# Tuning a minibinder against a four-helix bundle protein

The target is a four-helix bundle protein from the Parcubacteria group.

Target sequence: MQHEKQGERGQKETLHSYRNLLIWQKAFLIAKEIYKLTELFPKEERYGLISQLRRAGVSVVSNIAEGFSRKTEKEKIQFAVIAFGSAAEIETQLLLAKELQFATKEEFEKTEHLVLEVRKILNSYLLKQRQVKQ

Starting minibinder: EELLTREEMHELFREVIEKAKEDGSKRAVRELWKVFKIFADYFTEDEKEEMKELVKSFLGDDDDDFEF

Co-folded model of the target and the binder:
């Protein structure tokens, strides 16, 4: 039945759209790369930058997923703002860790690239929402 | 831009959850499990059951938290 199929697929397509999967996958890769990168950090940072980066990495992917699960655009925007803030936190903490030479510059590159990509996608989404008005 | 396959995404979930378990972070595992549940329809029944067992072995007996 076309009607039955459309009802179920409408909800699935919102969660499984190409764009939703792409940013979600990139955000999840950030979490993976942060866990890998922070394994290289001095153990003295276990409850400092290691813990902070790992928390922020999980926060990015978690809030992107929460936004996808919410029904209203207002809630989706709220979670996107939180994810954007977590991504900015990661950028700052990676810069600090790199300045302190906790890993080589080359070892930071993949994580920095992924974070920048996700931040740009979130920023583009949020800028578009401002143009549509509140 | 090239998407990861369903199987690659399932393995990615497994890898990150395993690292969060090694870290001892129940909070991170709970957050990642919530993310998996939001996208559960993307995965097969076998993939969902495997992930459920992986998470349940670490978080313990939280009824209905493992329901899809």
């Amino acid at each position: 039945m076309q009607h039955e199929k459309q009802g179920e697929r409408g909800q699935k397509e919102t969660l499984h759209s190409y764009r939703n999967l792409l940013i979600w996958q990139k955000a999840f890769l950030i979490a993976k790369e942060i866990y890998k990168l922070t394994e290289l950090f001095p153990k003295e940072e276990r409850y400092g930058l290691i813990s902070q980066l790992r928390r922020a990495g999980v926060s990015v992917v978690s809030n992107i997923a929460e936004g996808f699960s919410r029904k209203t655009e207002k809630e989706k925007i709220q979670f996107a703002v939180i994810a954007f803030g977590s991504a900015a936190e990661i950028e700052t903490q990676l810069l600090l860790a790199k300045e302190l030479q906790f890993a080589t510059k080359e070892e930071f590159e993949k994580t920095e690239h992924l974070v920048l990509e996700v931040r740009k996608i979130l920023n583009s989404y949020l800028l578009k929402q401002r143009q549509v008005k509140q | 831009e090239e998407l990861l396959t369903r199987e690659e995404m399932h393995e990615l979930f497994r890898e990150v959850i395993e690292k969060a378990k090694e870290d001892g972070s129940k909070r991170a595992v709970r957050e990642l499990w919530k993310v998996f549940k939001i996208f559960a329809d993307y995965f097969t029944e076998d993939e969902k059951e495997e992930m459920k067992e992986l998470v349940k072995s670490f978080l313990g007996d939280d009824d209905d938290d493992f329901e899809f």

Every structure and binding outcome here comes from computation, not from measurement.

## Step 1: V35A and F39M

Against the starting design, V35A with F39M likely wins on binding. Both mutations shrink side chains on the binder's second helix. Val35 pressed against the target's Trp24, Val61, Ser62 and Ala65, whereas alanine only grazes this surface. Met39 keeps the phenylalanine's contact with target Trp24 but gives up Ala65 and Phe68.

Nearby, binder Ala28 and Leu32 gain packing on target Val58 and Val61, respectively, so less bulk may let the helix settle more comfortably. Both mutations carry forward into the working design.

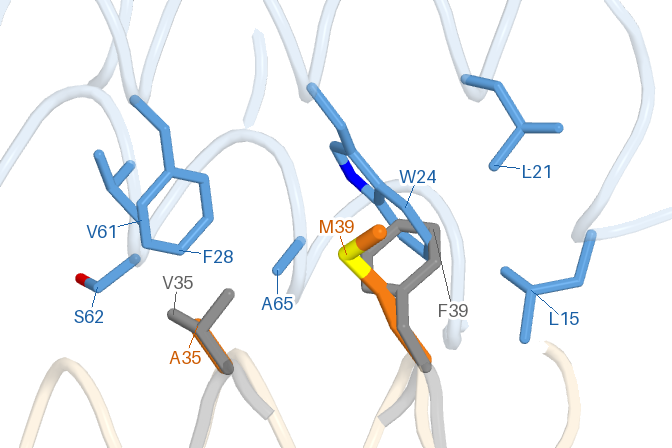
V35A and F39M near target Trp24, Val61, Ser62 and Ala65, with old side chains in gray, new ones in orange and target residues in blue. In every panel, a dashed line is a polar contact in that particular model; some don't hold up in repeat predictions, and the text doesn't count them.

## Step 2: V16W and L32V

Due to V16W and L32V, the predicted interaction is badly undermined. On the first helix, Val16 lay against target Phe28 and Lys32, while the much larger tryptophan meets Phe28, Ala31 and Tyr35. On the second, shortening Leu32 loses target Phe28 and Val61, leaving Val58.

The binder shifts, and its N-terminal loop loses backbone hydrogen bonds to the target. Rearranging bulk around Phe28 seems to disturb the wider fit.

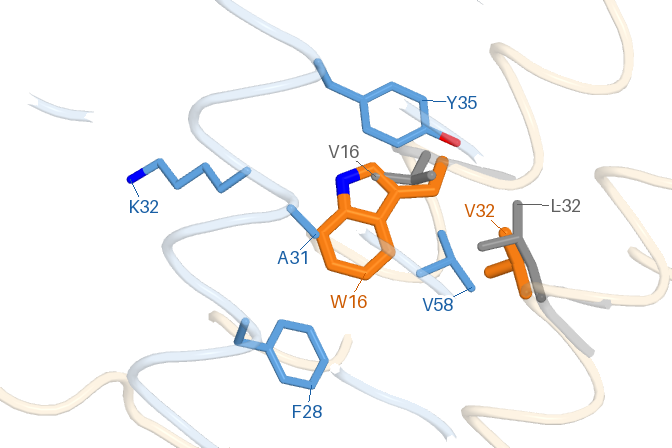
V16W and L32V near target Phe28, Tyr35 and Val58, with the old binder laid onto the new pose.

## Step 3: E31W and D41L

As a result of E31W and D41L, predicted affinity decreases. Both lie on the second helix. Tryptophan extends Glu31's contact with target Val58 to Ser59 and Ser62, while Leu41 makes no lasting contact where aspartate brushed target His16. The contacts don't explain the decline, but covering more surface is evidently not enough.

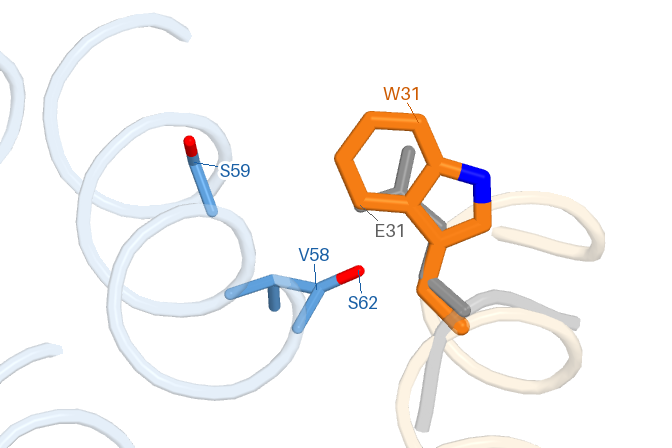
E31W beside target Val58, Ser59 and Ser62.

## Step 4: E15K, D23S and I38M

Following E15K, D23S and I38M, the target is predicted to be bound far more weakly than by the working design. Binder Glu15, on the first helix, formed a salt bridge with target Lys32, and lysine puts like charges together instead. Further along, Asp23 paired with target Arg46 and Arg54, bridges that neutral serine cannot make.

Met38 keeps isoleucine's contacts with target Ala65 and Ser69, so the lost charge pairs are the likelier cause.

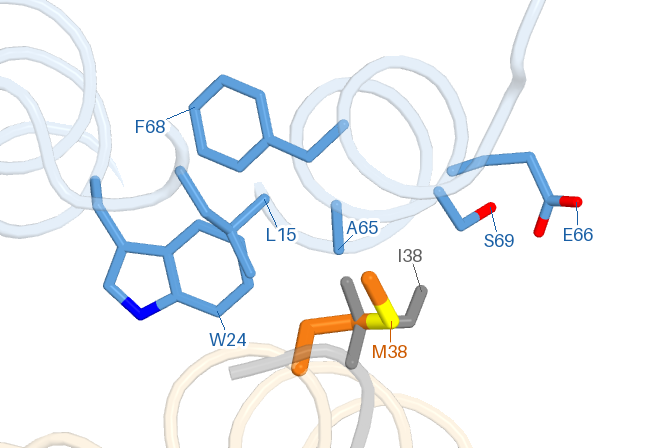
I38M near target Ala65 and Ser69.

## Step 5: A28S and A35I

Swap in A28S and A35I, and the design ends up a much weaker binder in the model. On the second helix, polar Ser28 loses alanine's packing on target Val58. Ile35 presses on target Val61 and Ser62, while binder Leu32 loses Val61 and Ile38 loses Ser69. A branched side chain at 35 may prop the helix away from the target, though the serine could also be responsible.

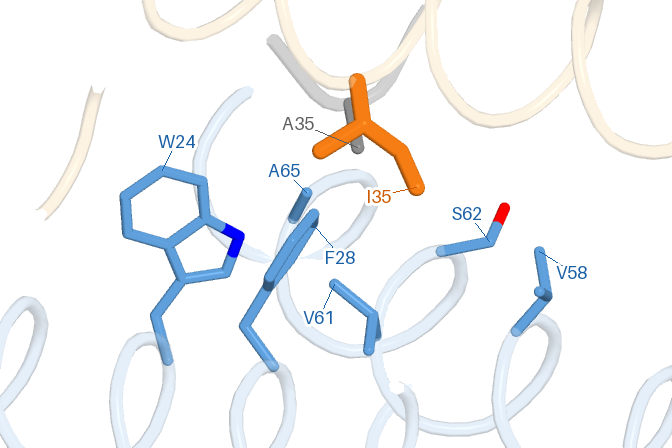
A35I near target Val61, Ser62 and Ala65.

## Step 6: M9I and A35D

M9I and A35D in the binder are expected to lower affinity sharply. Ile9, on the first helix, keeps methionine's contact with target Gln25 and adds Trp24. Asp35 gains a hydrogen bond to target Ser62, but brings a charge to where alanine skimmed the nonpolar Phe28, Val61 and Ala65.

Binder Ala28 and Leu32 also lose their contacts with target Val58 and Val61. The hydrogen bond probably cannot repay the cost of crowding this spot and stripping water from a carboxylate.

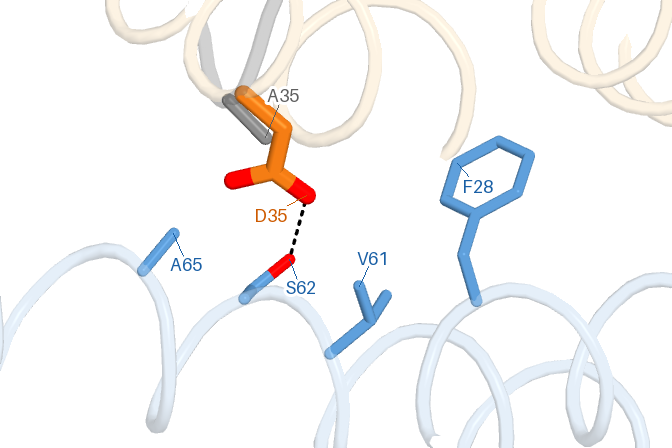
A35D among target Phe28, Val61, Ser62 and Ala65.

## Step 7: D23P and Y42F

Against the working design, D23P with Y42F likely loses on binding. Pro23 still touches target Tyr35, but loses the salt bridges to Arg46 and Arg54 and the backbone hydrogen bond to Arg46. Phe42, late in the second helix, lies against target His16 and Leu21 just as tyrosine did. That points to losing the aspartate, or to proline straining the first helix, as the cause.

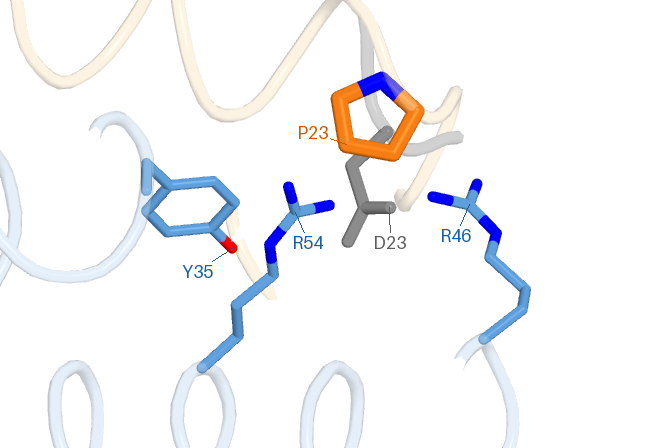
D23P near target Tyr35, Arg46 and Arg54.

## Step 8: E1S and M9A

With E1S and M9A, the predicted interaction is essentially undisturbed. Serine at the binder's N-terminus keeps the backbone hydrogen bond to target Tyr18. It drops both glutamate's salt bridge with target Lys26 and its unfavorable proximity to Glu117, changes that may cancel. Ala9 still reaches target Gln25, so methionine's length seems dispensable. The working design stays as it is.

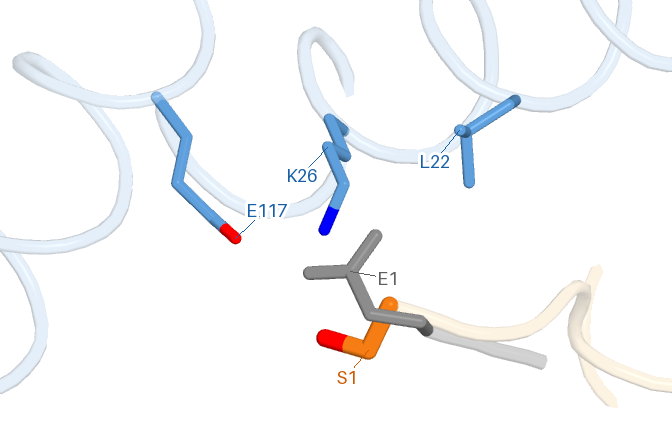
E1S near target Leu22, Lys26 and Glu117.

## Step 9: E1D, E15M and M39S

As a result of E1D, E15M and M39S, modelled affinity falls. The shorter Asp1 only brushes target Tyr18 and Lys26, losing glutamate's bonds to them. Met15 rests on target Lys32 but cannot pair with its charge. Ser39 still touches target Trp24, with much less nonpolar surface to offer. Any of these could contribute, though step 8 suggests the Lys26 bridge matters little.

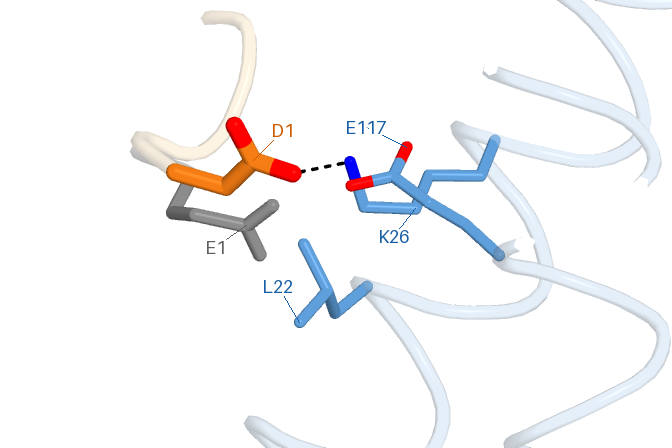
E1D near target Leu22, Lys26 and Glu117.

## Step 10: E1S and E31R

Following E1S and E31R, the target should be bound about as well as by the working design, according to the prediction. Ser1 again preserves the backbone hydrogen bond to target Tyr18. Arg31 keeps glutamate's contact with target Val58, reaches Ser59 and hydrogen bonds to Ser62. Position 31 apparently accepts a long, flexible side chain of either charge. Neither mutation is kept.

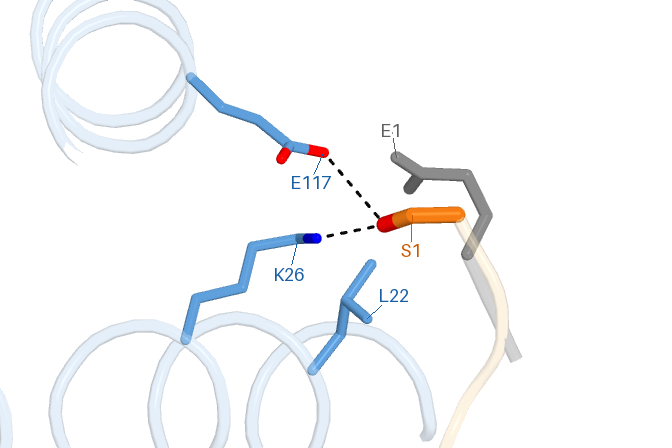
E1S beside target Leu22, Lys26 and Glu117.

## Step 11: E2R, E15D and V16T

Swap in E2R, E15D and V16T, and the predicted result is a far weaker binder. In the N-terminal loop, Arg2 loses the backbone hydrogen bond to target Gln25. Asp15 retains the negative charge but seems too short to bridge to target Lys32. Thr16 keeps valine's contacts and adds target Ala31, yet brings a hydroxyl next to Phe28.

The Gln25 bond also vanished in step 8 without evident cost, which casts more suspicion on the helix mutations.

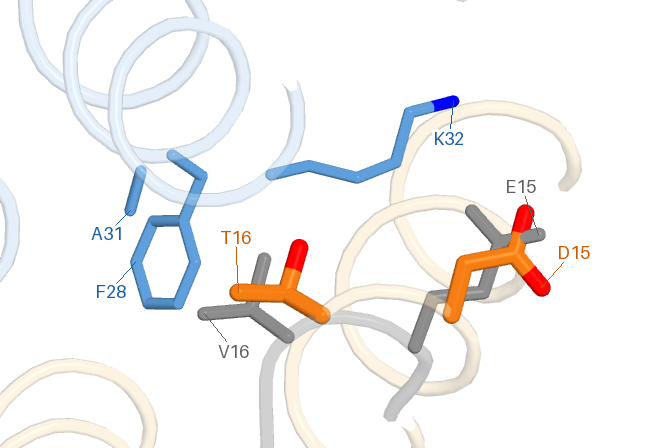
V16T and E15D near target Phe28, Ala31 and Lys32.

## Step 12: F13V, K19L and T44N

F13V, K19L and T44N in the binder are expected to raise affinity. On the first helix, Val13 touches target Trp24 as well as the Phe28 that phenylalanine met. Leu19 gives up lysine's salt bridge with target Glu39 and lies against Tyr35 and Lys32. Loop position 44 has no persistent target contact before or after.

Binder Ala35 gains a backbone hydrogen bond to target Trp24, and binder Phe36 now packs on that ring too. Removing bulk at 13 may let the binder close around it, though no mutation is tested alone. All three join the working design.

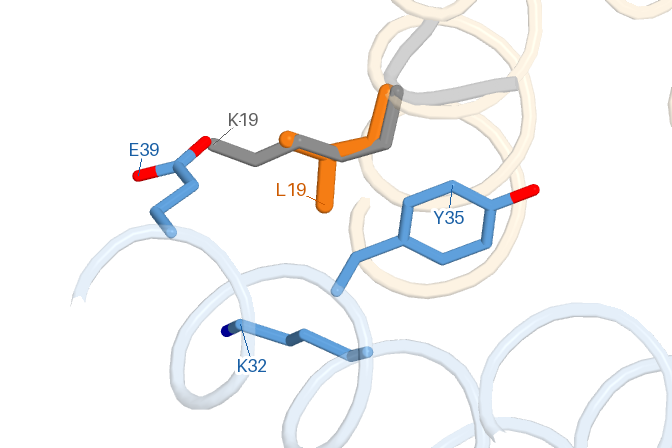
K19L near target Lys32, Tyr35 and Glu39.

## Step 13: V13F, L19K and Y42D

Against the new working design, the combination of V13F, L19K and Y42D likely loses on binding. Phe13 touches target Trp24 and Phe28 as valine did, and Lys19 recovers the bridge to Glu39, but binder Ala35 and Phe36 lose their hold on Trp24. This fits the reading of step 12. However, Asp42 also abandons tyrosine's contacts with target His16 and Leu21, so the reversions may not be the whole story.

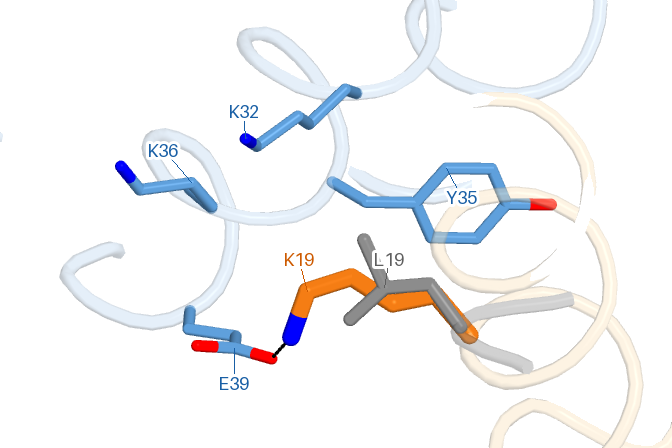
L19K near target Lys32, Tyr35 and Glu39.

## Step 14: A28V and I38Y

Due to A28V and I38Y, the modelled interaction is severely undermined. Ala28 sat against target Val58, and Ile38 against Ala65 and Ser69. Enlarging both may leave the second helix too little room, but the variant has no reliable predicted placement, so its contacts cannot be read.

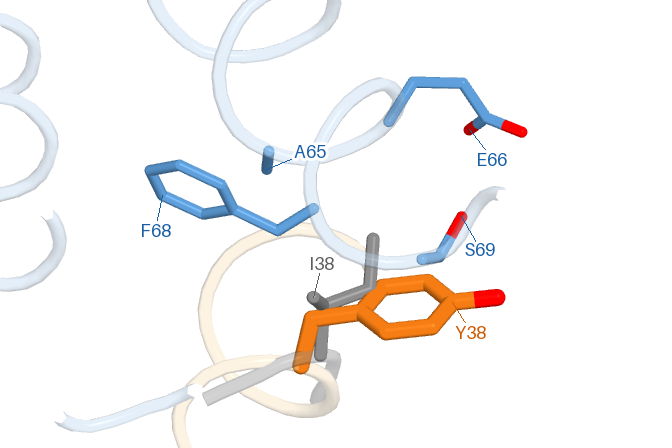
I38Y near target Ala65 and Ser69, with the variant laid onto the earlier design's pose.

## Step 15: L4G and Y42E

After L4G and Y42E, predicted affinity holds. In the N-terminal loop, Gly4 loses leucine's packing on target Gln25 but keeps the backbone hydrogen bond, which needs no side chain. Glu42 lets go of target His16 while still reaching Leu21. Neither the leucine nor the aromatic ring looks essential, and the working design is unchanged.

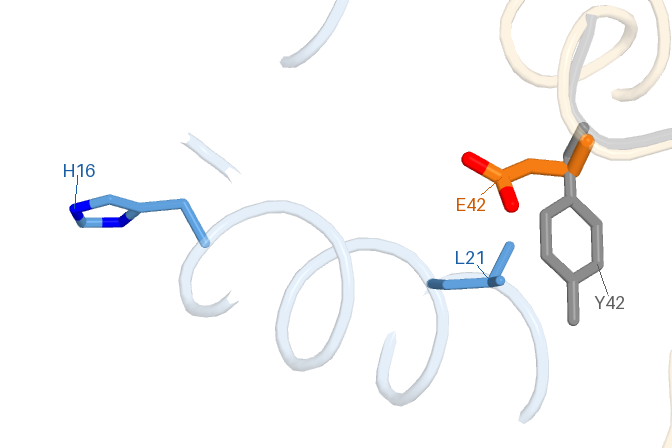
Y42E near target His16 and Leu21.

## Step 16: E31R and I38V

Following E31R and I38V, binding is predicted to be about as strong as the working design's. Arg31 again adds a contact with target Ser59 and a hydrogen bond to Ser62. Val38 loses target Ser69 but retains Ala65, suggesting that a compact, branched side chain is enough there. Neither mutation carries forward.

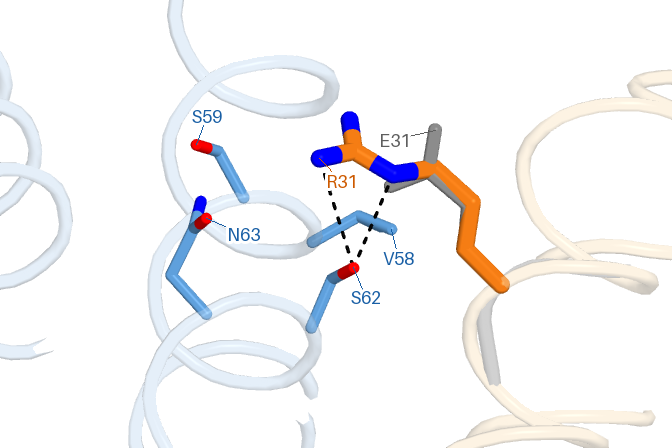
E31R near target Val58, Ser59 and Ser62.

## Step 17: L4I, E31R and F36Y

Swap in L4I, E31R and F36Y, and the variant is expected to bind much like the working design. Ile4 preserves leucine's packing and backbone hydrogen bond with target Gln25, and Arg31 repeats its bond to Ser62. Tyr36, on the second helix, only grazes target Trp24, so phenylalanine's closer contact may be a minor contributor. The working design stands.

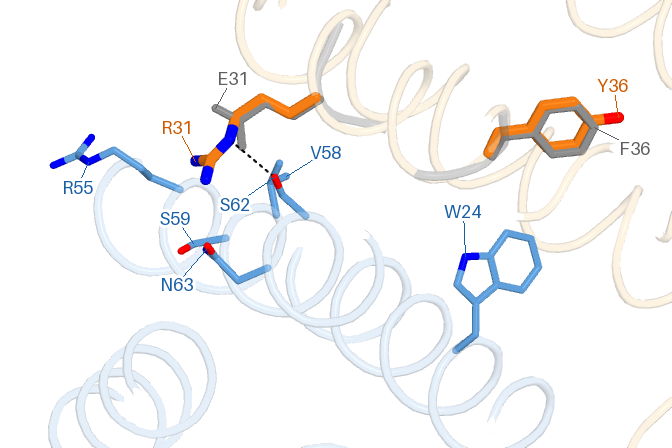
E31R and F36Y with target Trp24, Val58, Ser59 and Ser62.

## Step 18: E2L and L3M

E2L and L3M in the binder are expected to leave affinity intact. Leu2 keeps glutamate's backbone hydrogen bond to target Gln25. Met3 covers the same target patch as leucine, formed by Tyr18, Leu21 and Leu22, as one might expect from a similarly sized hydrophobic residue. Neither is adopted.

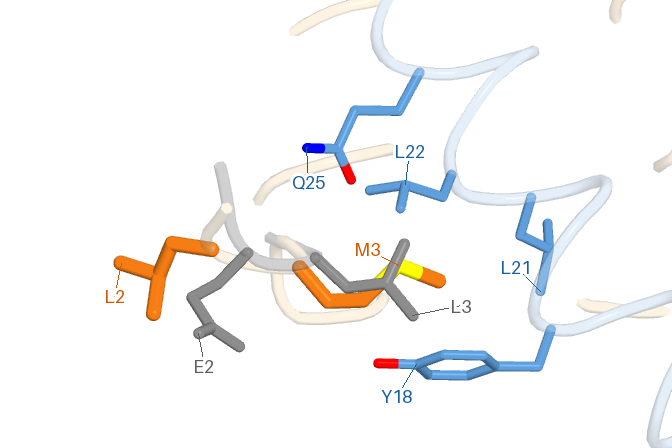
L3M and E2L near target Tyr18, Leu21, Leu22 and Gln25.

## Step 19: L3E, L4I and Y42L

Against the working design, L3E with L4I and Y42L likely loses on binding. Glu3 keeps target Tyr18 but loses Leu21 and Leu22, and Ile4 this time lacks the backbone hydrogen bond to Gln25. Leu42 retains tyrosine's contacts and adds target Trp24, while binder Val13, Ala35 and Phe36 lose their contacts with that ring.

Since L4I was tolerated in step 17, a charge on the hydrophobic patch is a plausible cause, as is Leu42 disturbing the fit around Trp24.

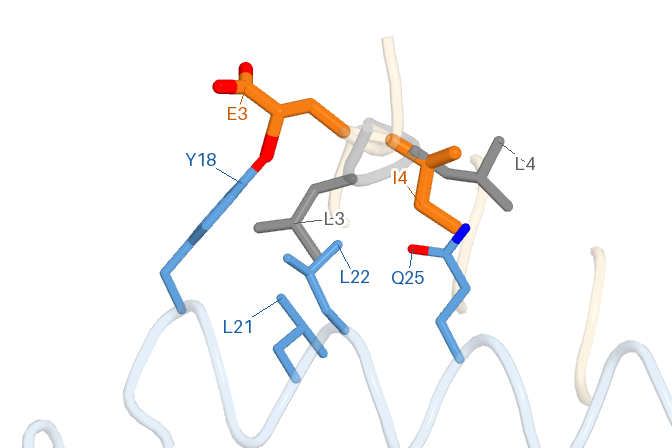
L3E and L4I near target Tyr18, Leu21, Leu22 and Gln25.

## What this target wants

The best design overall comes from step 12 and carries F13V, K19L, V35A, F39M and T44N. It has a confidently modelled interface and is predicted to bind better than the starting design.

Final sequence: EELLTREEMHELVREVIELAKEDGSKRAVRELWKAFKIMADYFNEDEKEEMKELVKSFLGDDDDDFEF

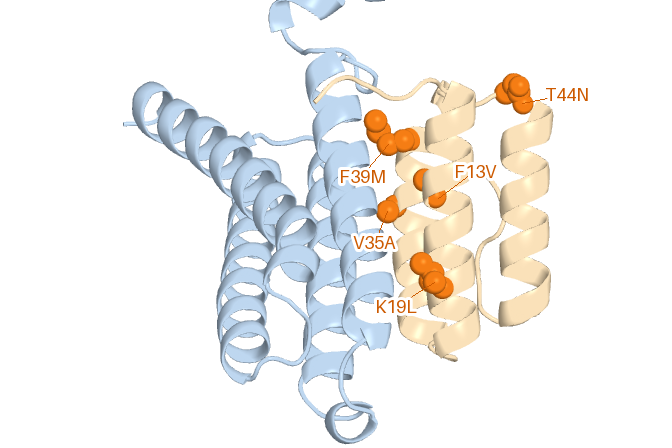
The final complex, with the target in pale blue, the binder in pale orange and side chains that differ from the start as orange spheres.

Because the mutations came in groups, preferences at single positions remain inferences. The predictions favor modestly sized nonpolar side chains around the target's Trp24, Phe28, Val58 and Val61: valine at binder positions 13 and 16, alanine at 28 and 35, leucine at 32 and methionine at 39. Binder Leu12 and Leu19 extend that surface along target Lys32. Leucine or methionine at 3 suits the target's Tyr18, Leu21 and Leu22 patch, and isoleucine or valine at 38 suits its Ala65.

The predictions also favor keeping binder Glu15 opposite target Lys32, and binder Asp23 against target Arg46 and Arg54. Binder positions 1, 2, 4, 9, 31, 36 and 42 each tolerate some change.

They disfavor extra bulk at 16, 28, 35 and 38, polar or charged groups on the hydrophobic patches, and removing the acids at 15 and 23. A snug fit of both helices appears to count for more than any one added contact.